# An antibody Fv against L-rhamnose mutarotase

The starting design is an antibody Fv that spans helix, strand and loop residues of L-rhamnose mutarotase from Pseudomonadota. No measurements enter this account: structures and effects alike are predicted.

Target sequence: MRSAWVMTLKPGQEASYKQKHDEIWPEMIDMLKAQGISNYSIYRHGLTLFAHLERDESATPDEAAFEELAQRWKEWMAPHMETHADLTPVVDHVEEVFRLD

Starting design: VH: EVQLVQSGAEVKKPGSSVKVSCKASGGIFRYAVLSWVRQAPGQGLEWMGVIFIKNDIINYAQKFQGRVTITADESTSTAYMELSSLRSEDTAVYYCARKSVTFNALLYWGQGTLVTVSS VL: NFMLTQPHSVSESPGKTVTISCTRSSGKINRDDIQWYQQRPGSAPTTVIYEGVFRASGVPDRFSGSIDSSSNSASLTISGLKTEDEADYYCQSYDYKEDALVFGGGTKLTVL

The predicted pose of the binder on its target:
Amino acid sequence: MRSAWVMTLKPGQEASYKQKHDEIWPEMIDMLKAQGISNYSIYRHGLTLFAHLERDESATPDEAAFEELAQRWKEWMAPHMETHADLTPVVDHVEEVFRLD
Amino acid sequence: EVQLVQSGAEVKKPGSSVKVSCKASGGIFRYAVLSWVRQAPGQGLEWMGVIFIKNDIINYAQKFQGRVTITADESTSTAYMELSSLRSEDTAVYYCARKSVTFNALLYWGQGTLVTVSS
Amino acid sequence: NFMLTQPHSVSESPGKTVTISCTRSSGKINRDDIQWYQQRPGSAPTTVIYEGVFRASGVPDRFSGSIDSSSNSASLTISGLKTEDEADYYCQSYDYKEDALVFGGGTKLTVL
Repeated sequence: MRSAWVMTLKPGQEASYKQKHDEIWPEMIDMLKAQGISNYSIYRHGLTLFAHLERDESATPDEAAFEELAQRWKEWMAPHMETHADLTPVVDHVEEVFRLD
Repeated sequence: EVQLVQSGAEVKKPGSSVKVSCKASGGIFRYAVLSWVRQAPGQGLEWMGVIFIKNDIINYAQKFQGRVTITADESTSTAYMELSSLRSEDTAVYYCARKSVTFNALLYWGQGTLVTVSS
Repeated sequence: NFMLTQPHSVSESPGKTVTISCTRSSGKINRDDIQWYQQRPGSAPTTVIYEGVFRASGVPDRFSGSIDSSSNSASLTISGLKTEDEADYYCQSYDYKEDALVFGGGTKLTVL
């Protein structure tokens, strides 16, 4: 299953956002793979981030095992972007209008 | 594994208050986002409010504003919901539920606490 | 402020397929904000579908979720119905303006 969405950076956070992803924690990569995520790309234009990923719907990760890691990552990234009260990024999902396999 | 265990059933008189507890085990309580949801007999689920424990941020459903108080005690890993000025229509099963950190659902639910308001 | 509307009840025979709708009254429905819960009599609800389309751990693949933007609704589809699927089903969304959860009215599924 494919998913795509848009997020918004706070002004001046472009470089640090990229740096933290360049230095992504190995355990975050492990979590994403356990969730069945692949082909994950994030692009930036100005303060707008465009993200795309694929997710294997048959993956059944142990949700409880990742809650502490996921919370640490949310807190780590929250200063750079618009978030809800629980530090989840504000996202707008976008429609897929064309796919070539 | 996150588990939520609630206090036992209560019978209350109109005009009184009730305080329901929700003890959490598993996971990290400081990071919990806990909602209180009630269900009157034969009726649907009704959201009452939420607490973000780490930040001590609390939001109440407008219907219950002024009558509900939600609190948490990190030292005992226990959340509380207190409902005052009880009426017969407050007779319901009261649930605590914890939101997943990784996705947007109430993944963990307490067993429910029946509160009966009768004279 | 929006409401989620579900049919009060649906019924279907074992082995068949049922679809339960959940229509948002105002504002655009967003897939990532839609959850589905199953509640058997006397029990707490359990998560079936999260973020519109994903099955929770342990949920059979005969349960699926979908979104229809044109009708501003979500759907829970259960194929190969079993008697154990007889339960109440609730959709739920998040009202970010009010920082609140919104539940649908619930649907009683009877398997005859």

Numbering is sequential along each chain. VH lies along the target's largely acidic helical surface from Glu63 to Glu75, where VH Arg98 and Lys54 form salt bridges with target Glu67 and Glu75. It also reaches the target loop at Ala85 and Asp86. VL meets the target's strand residues Met1, Ser3, Arg55 and His93, and its loop residue His84. Each step is compared with the reference, the best design so far.

## Step 1: VH L107E and VL Y50E

In the VH L107E, VL Y50E variant, predicted recognition of the target is far poorer. In the reference, VH Leu107 rests against target Glu63, and the VL framework residue Tyr50 lies against target Arg55 and hydrogen-bonds to it. The variant cannot be placed reliably. Charged groups may be poor replacements for this packing, but the two effects cannot be separated.

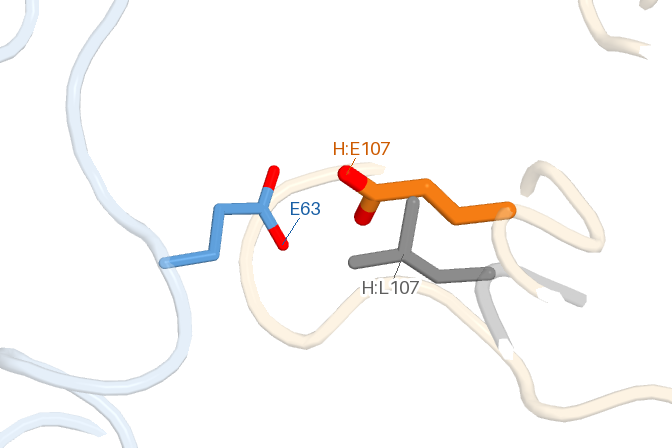
VH L107E near target Glu63, with the old side chain gray, the new one orange and target residues blue. Throughout, dashed lines are the polar contacts of just the one model drawn; the discussion ignores those that don't recur across predictions.

## Step 2: VH F52I and VL R55K

The predicted consequence of VH F52I with VL R55K is preserved binding. VH Ile52 covers target Ala85 and Asp86 as phenylalanine does, suggesting that the ring is dispensable. VL Lys55, like the arginine, only grazes target Glu57. A tie leaves the reference unchanged.

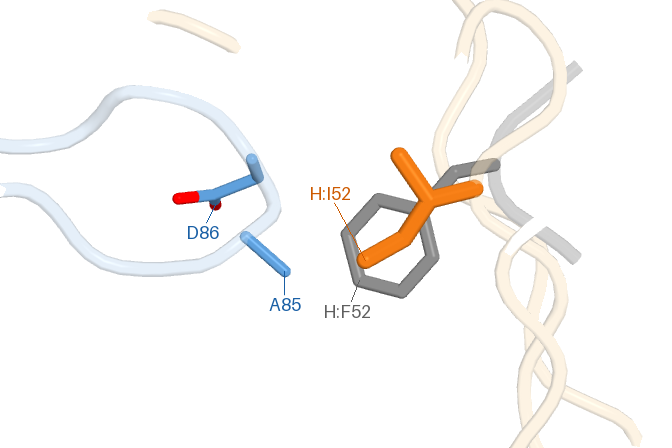
VH F52I with target Ala85 and Asp86.

## Step 3: VL Y50H

Against the reference, VL Y50H likely ties on predicted binding. The shorter histidine loses the hydrogen bond and close packing with target Arg55, and VH Leu107 ceases to pack against target Glu63. Neither contact appears essential here.

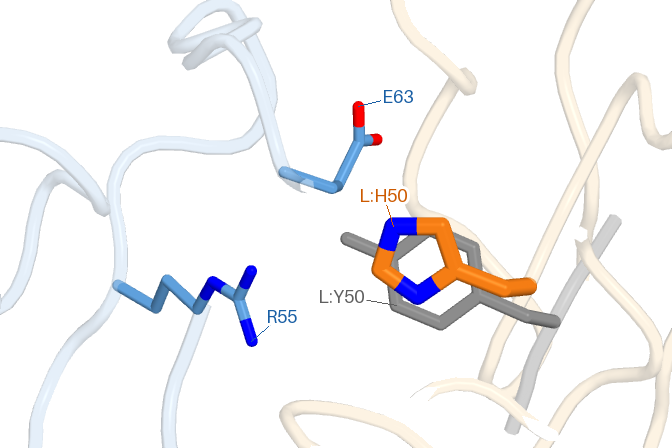
VL Y50H with target Arg55 and Glu63.

## Step 4: VL D32A and VL K97S

In the VL D32A, K97S variant, modelled recognition is intact. In CDR-L1, VL Ala32 stays against target His93 but cannot make the aspartate's hydrogen bond. VL position 97 has no lasting contact in either form. A new hydrogen bond from VH Thr102 to target Glu63 may offset the loss.

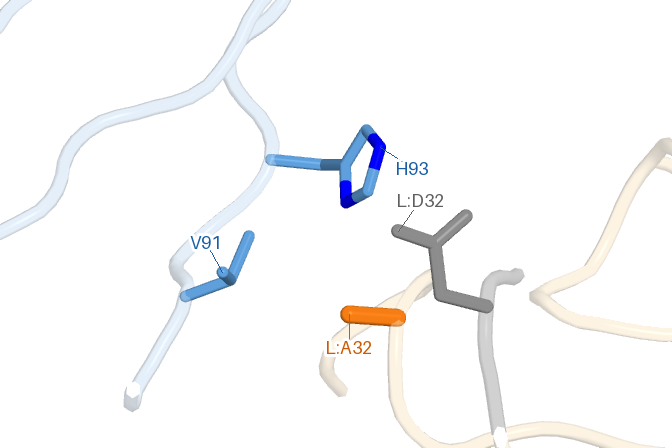
VL D32A with target Val91 and His93.

## Step 5: VH F103Q and VL Y96S

The expected consequence of VH F103Q with VL Y96S is weakened binding. Both CDR3 loops lose a ring: VH Phe103 from against target Glu63, and VL Tyr96 from against target His84. Lost packing is a plausible cause, although the variant yields no dependable structure to inspect.

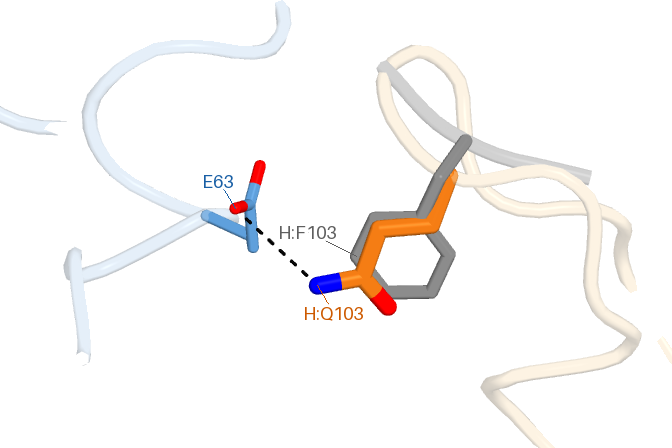
VH F103Q with target Glu63.

## Step 6: VH F52L and VH L107K

Against the reference, VH F52L with L107K likely loses on predicted binding. The original side chains contact the target's Ala85–Asp86 loop and Glu63, respectively; where the new ones sit is uncertain. Both charges at VH position 107 now accompany losses, which hints at a preference for a nonpolar residue, though neither is tested alone.

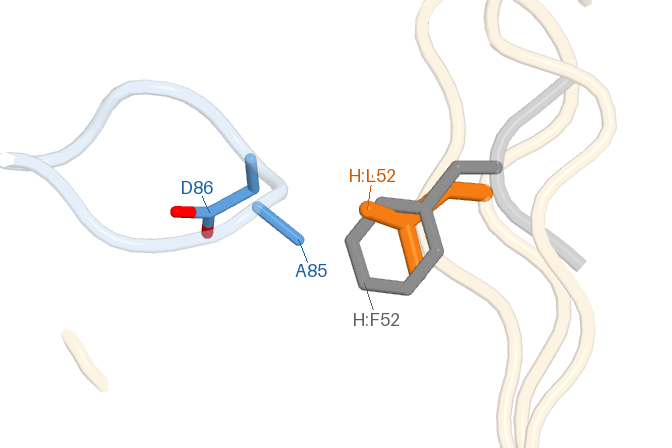
VH F52L with target Ala85 and Asp86.

## Step 7: VH Y108K and VL Y96R

In the VH Y108K, VL Y96R variant, recognition is predicted to hold. VH Lys108 gives up the tyrosine's hydrogen bond to target Glu67, and VL Arg96 leaves target His84 to brush target Val91 and His93. New packing of VH Phe103 against target Arg55 may compensate.

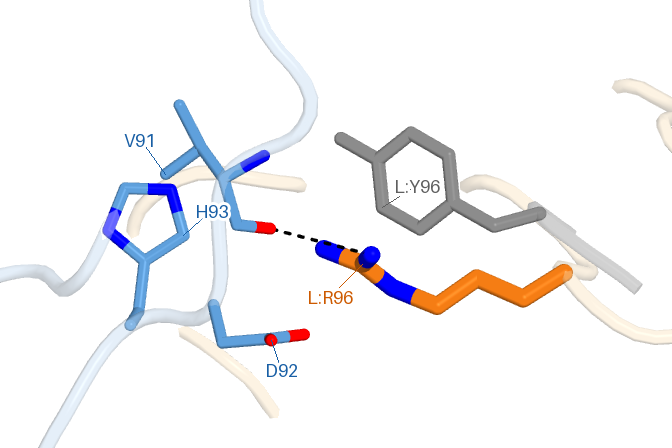
VL Y96R with target Val91, Asp92 and His93, the old binder overlaid on the new pose.

## Step 8: VH F52Y

The computed consequence of VH F52Y is preserved binding. Tyrosine covers the same target residues, Ala85 and Asp86, with no evident partner for its hydroxyl. Elsewhere, VH Ile28 and Ser100 gain hydrogen bonds to the target helix while VH Val101 leaves target Gln71, to no net advantage.

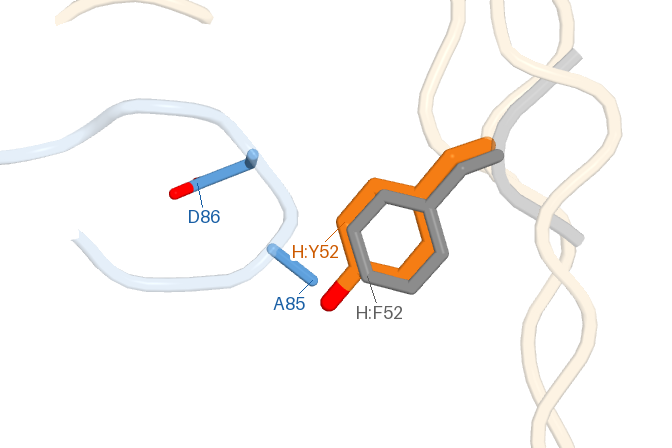
VH F52Y with target Ala85 and Asp86.

## Step 9: VH V101P

Against the reference, VH V101P likely loses on modelled binding. VH Val101, in CDR-H3, nestles among target Glu67, Ala70, Gln71 and Lys74, and its backbone hydrogen-bonds to the last of these. Proline restricts the backbone and lacks an amide hydrogen, so it may disturb the loop's fit. No reliable placement emerges to confirm this.

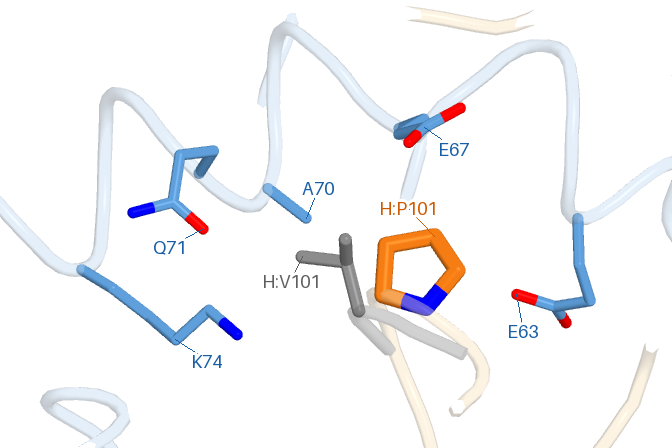
VH V101P with target Glu63, Glu67, Ala70, Gln71 and Lys74.

## Step 10: VH R98K and VL R55G

In the VH R98K, VL R55G variant, predicted recognition is intact. VH Lys98 keeps the salt bridge to target Glu67, so either cation seems to serve. VL position 55 exchanges a marginal contact with target Glu57 for one with target Glu63. The starting design remains the reference.

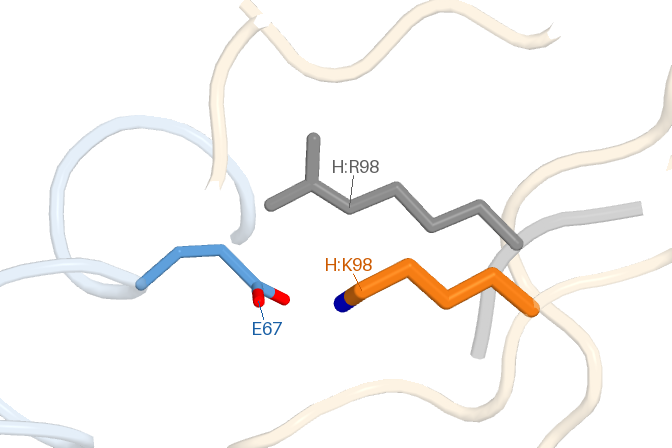
VH R98K with target Glu67.

## Step 11: VH T102L

The predicted consequence of VH T102L is strengthened binding. VH Thr102, in CDR-H3, only skims target Gln35, Phe66 and Ala70, whereas leucine settles against target Met31, Pro61, Glu63 and Phe66. The longer, nonpolar side chain probably fills this largely hydrophobic patch better.

Nearby contacts shift too. VH Val101 and Phe103 lose some packing, while VH Ser100 and the VH Ile28 backbone gain hydrogen bonds to target Glu63 and Glu67, respectively. This variant becomes the reference.

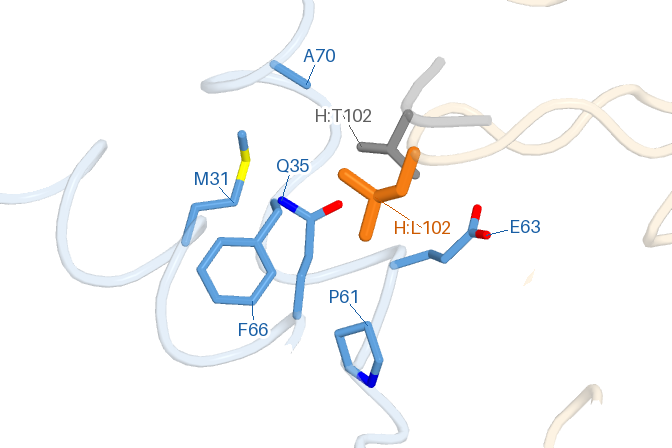
VH T102L with target Met31, Gln35, Pro61, Glu63, Phe66 and Ala70.

## Step 12: VH Y31L and VL D32G

Against the new reference, VH Y31L with VL D32G likely ties on predicted binding. In CDR-H1, VH Leu31 keeps contact with target Gln71 and trades target Glu68 for Glu67. VL Gly32 loses the hydrogen bond and most contact with target His93, again suggesting that the aspartate is dispensable.

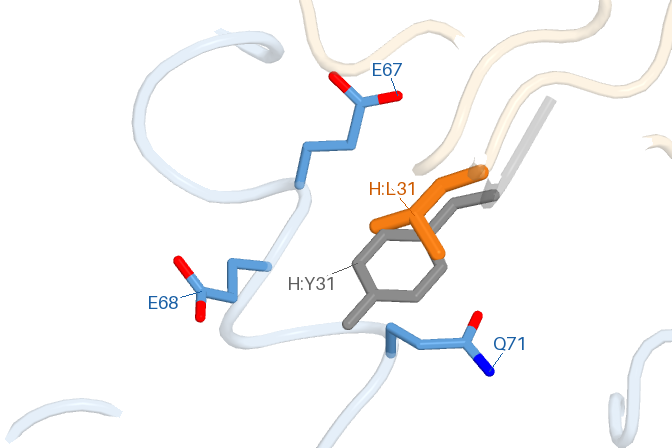
VH Y31L with target Glu67, Glu68 and Gln71.

## Step 13: VH Y31E and VL Y96F

In the VH Y31E, VL Y96F variant, modelled recognition is poorer. VH Glu31 still touches target Gln71, but leaves target Glu68 and brings a negative charge near target Glu75. VL Phe96 retains the contact with target His84. Repulsion is the readier explanation, though the pairing leaves it unproven.

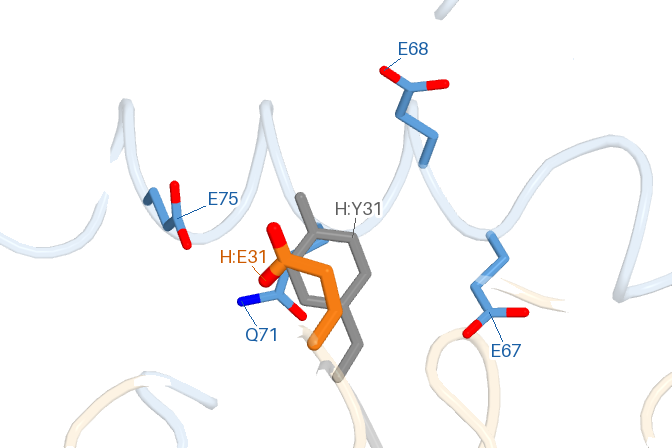
VH Y31E with target Glu67, Glu68, Gln71 and Glu75.

## Step 14: VH R98S and VL Y96N

The expected consequence of VH R98S with VL Y96N is weakened binding. VH Ser98 loses the salt bridge to target Glu67, and VL Asn96 scarcely reaches target His84. VL Tyr50 also loses its hydrogen bond to target Arg55. The contrast with step 10 suggests that charge at VH position 98 matters, but either mutation could contribute.

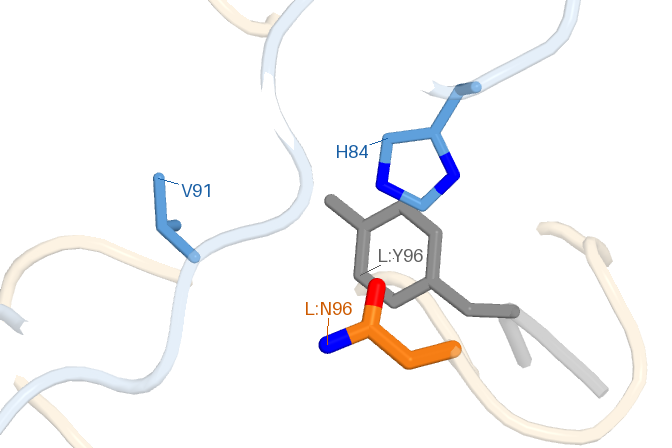
VL Y96N with target His84 and Val91.

## Step 15: VH Y31L and VL V53I

Against the reference, VH Y31L with VL V53I likely ties on computed binding. VH Leu31 keeps the tyrosine's contacts with target Glu68 and Gln71 and adds target Glu67. In CDR-L2, VL Ile53 meets target Met1 as valine does. Both appear to replace one packing surface with an equivalent one.

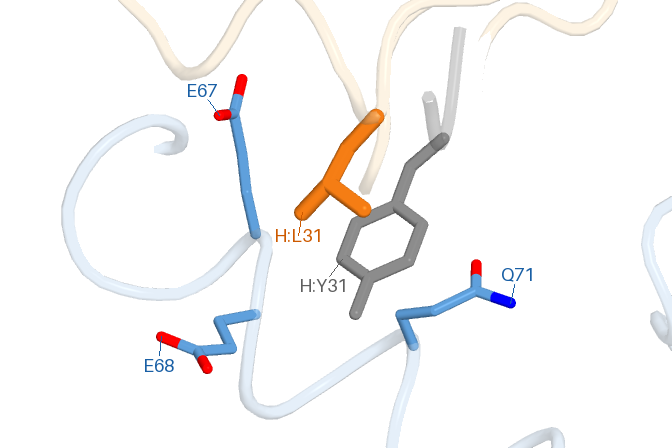
VH Y31L with target Glu67, Glu68 and Gln71.

## Step 16: VH S100M and VL Y96W

In the VH S100M, VL Y96W variant, predicted recognition is poorer. VH Met100 lies against target Glu63 without the serine's hydrogen bond, while VL Trp96 stays on target His84. The backbones of VH Ile28 and Val101 also lose hydrogen bonds to the helix. Extra CDR-H3 packing may fail to repay these losses, although the bulkier tryptophan could share the blame.

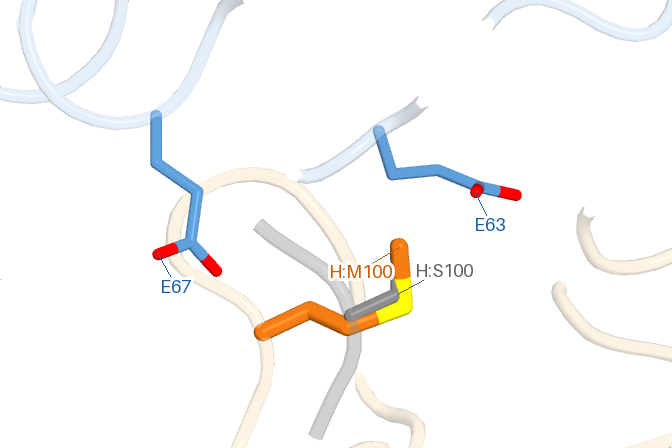
VH S100M with target Glu63 and Glu67.

## Step 17: VH F52I and VL D33W

The predicted consequence of VH F52I with VL D33W is greatly strengthened binding. VL Asp33 has no stable contact, whereas tryptophan lies against target Trp5, Val91 and His93, presumably burying nonpolar strand surface. CDR-L1 rearranges its bonds: VL Asn30 gains hydrogen bonds to the target His93 backbone, while VL Arg31 and Asp32 lose others.

VH Ile52 keeps the contacts with target Ala85 and Asp86, as in the tie of step 2. Tryptophan is thus the likelier source of the gain, though it is not tested alone. Both mutations enter the reference.

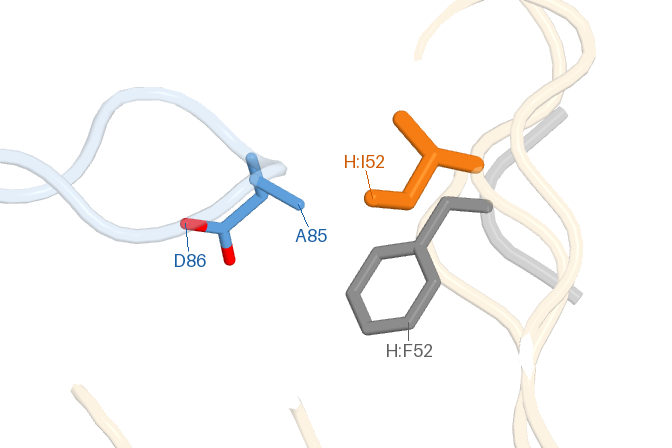
VH F52I with target Ala85 and Asp86.

## Step 18: VL R31F and VL D99T

Against this reference, VL R31F with D99T likely loses heavily on predicted binding. VL Phe31 rests on target His93, forfeiting the arginine's salt bridge to target Asp92, and the backbone pairing of VL Asn30 with target His93 disappears. VL Thr99 loses only a faint contact with target Ala85. The contacts point toward disruption of CDR-L1, without isolating it. Neither mutation is kept.

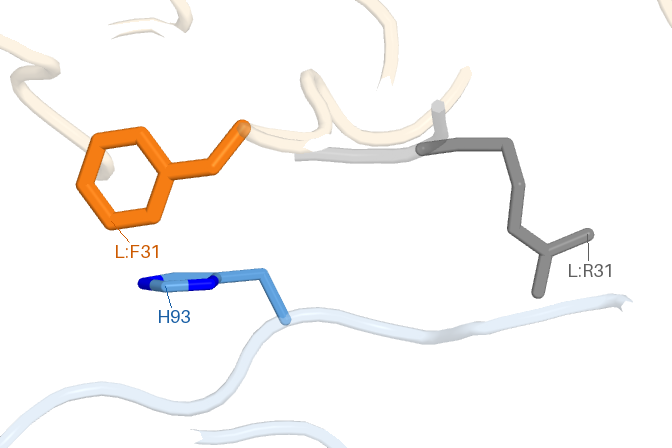
VL R31F with target His93, the old binder overlaid on the new pose.

## The final design

The best design carries VH F52I, VH T102L and VL D33W. It is predicted to bind far better than the start, and its interface is modelled with confidence.

Final design: VH: EVQLVQSGAEVKKPGSSVKVSCKASGGIFRYAVLSWVRQAPGQGLEWMGVIIIKNDIINYAQKFQGRVTITADESTSTAYMELSSLRSEDTAVYYCARKSVLFNALLYWGQGTLVTVSS VL: NFMLTQPHSVSESPGKTVTISCTRSSGKINRDWIQWYQQRPGSAPTTVIYEGVFRASGVPDRFSGSIDSSSNSASLTISGLKTEDEADYYCQSYDYKEDALVFGGGTKLTVL

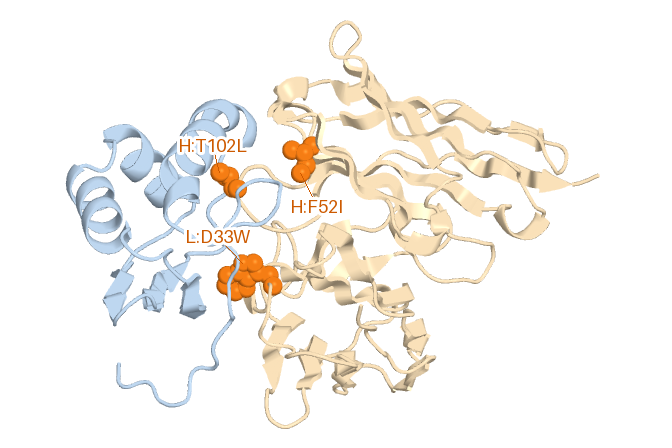
The final complex, with the target pale blue, the binder pale orange and the side chains that differ from the start as orange spheres.

## What the target wants from a binder

The predictions favor larger hydrophobic side chains at two initially underused positions: leucine at VH 102, beside target Met31 and Pro61, and probably tryptophan at VL 33, over target Trp5, Val91 and His93.

Around these, they favor partners for the target's acids: arginine or lysine at VH 98 for target Glu67, arginine at VL 31 for target Asp92, and a small hydrogen-bond donor at VH 100 for target Glu63. These preferences are inferred from paired mutations. There is more latitude at VH 52, which accepts phenylalanine, tyrosine or isoleucine, at VH 31, which accepts tyrosine or leucine, and at VL 32, which tolerates small residues.

The predictions disfavor proline at VH 101. Less certainly, they argue against an acid at VH 31, either charge at VH 107, and removing the rings of VH Phe103 and VL Tyr96 together.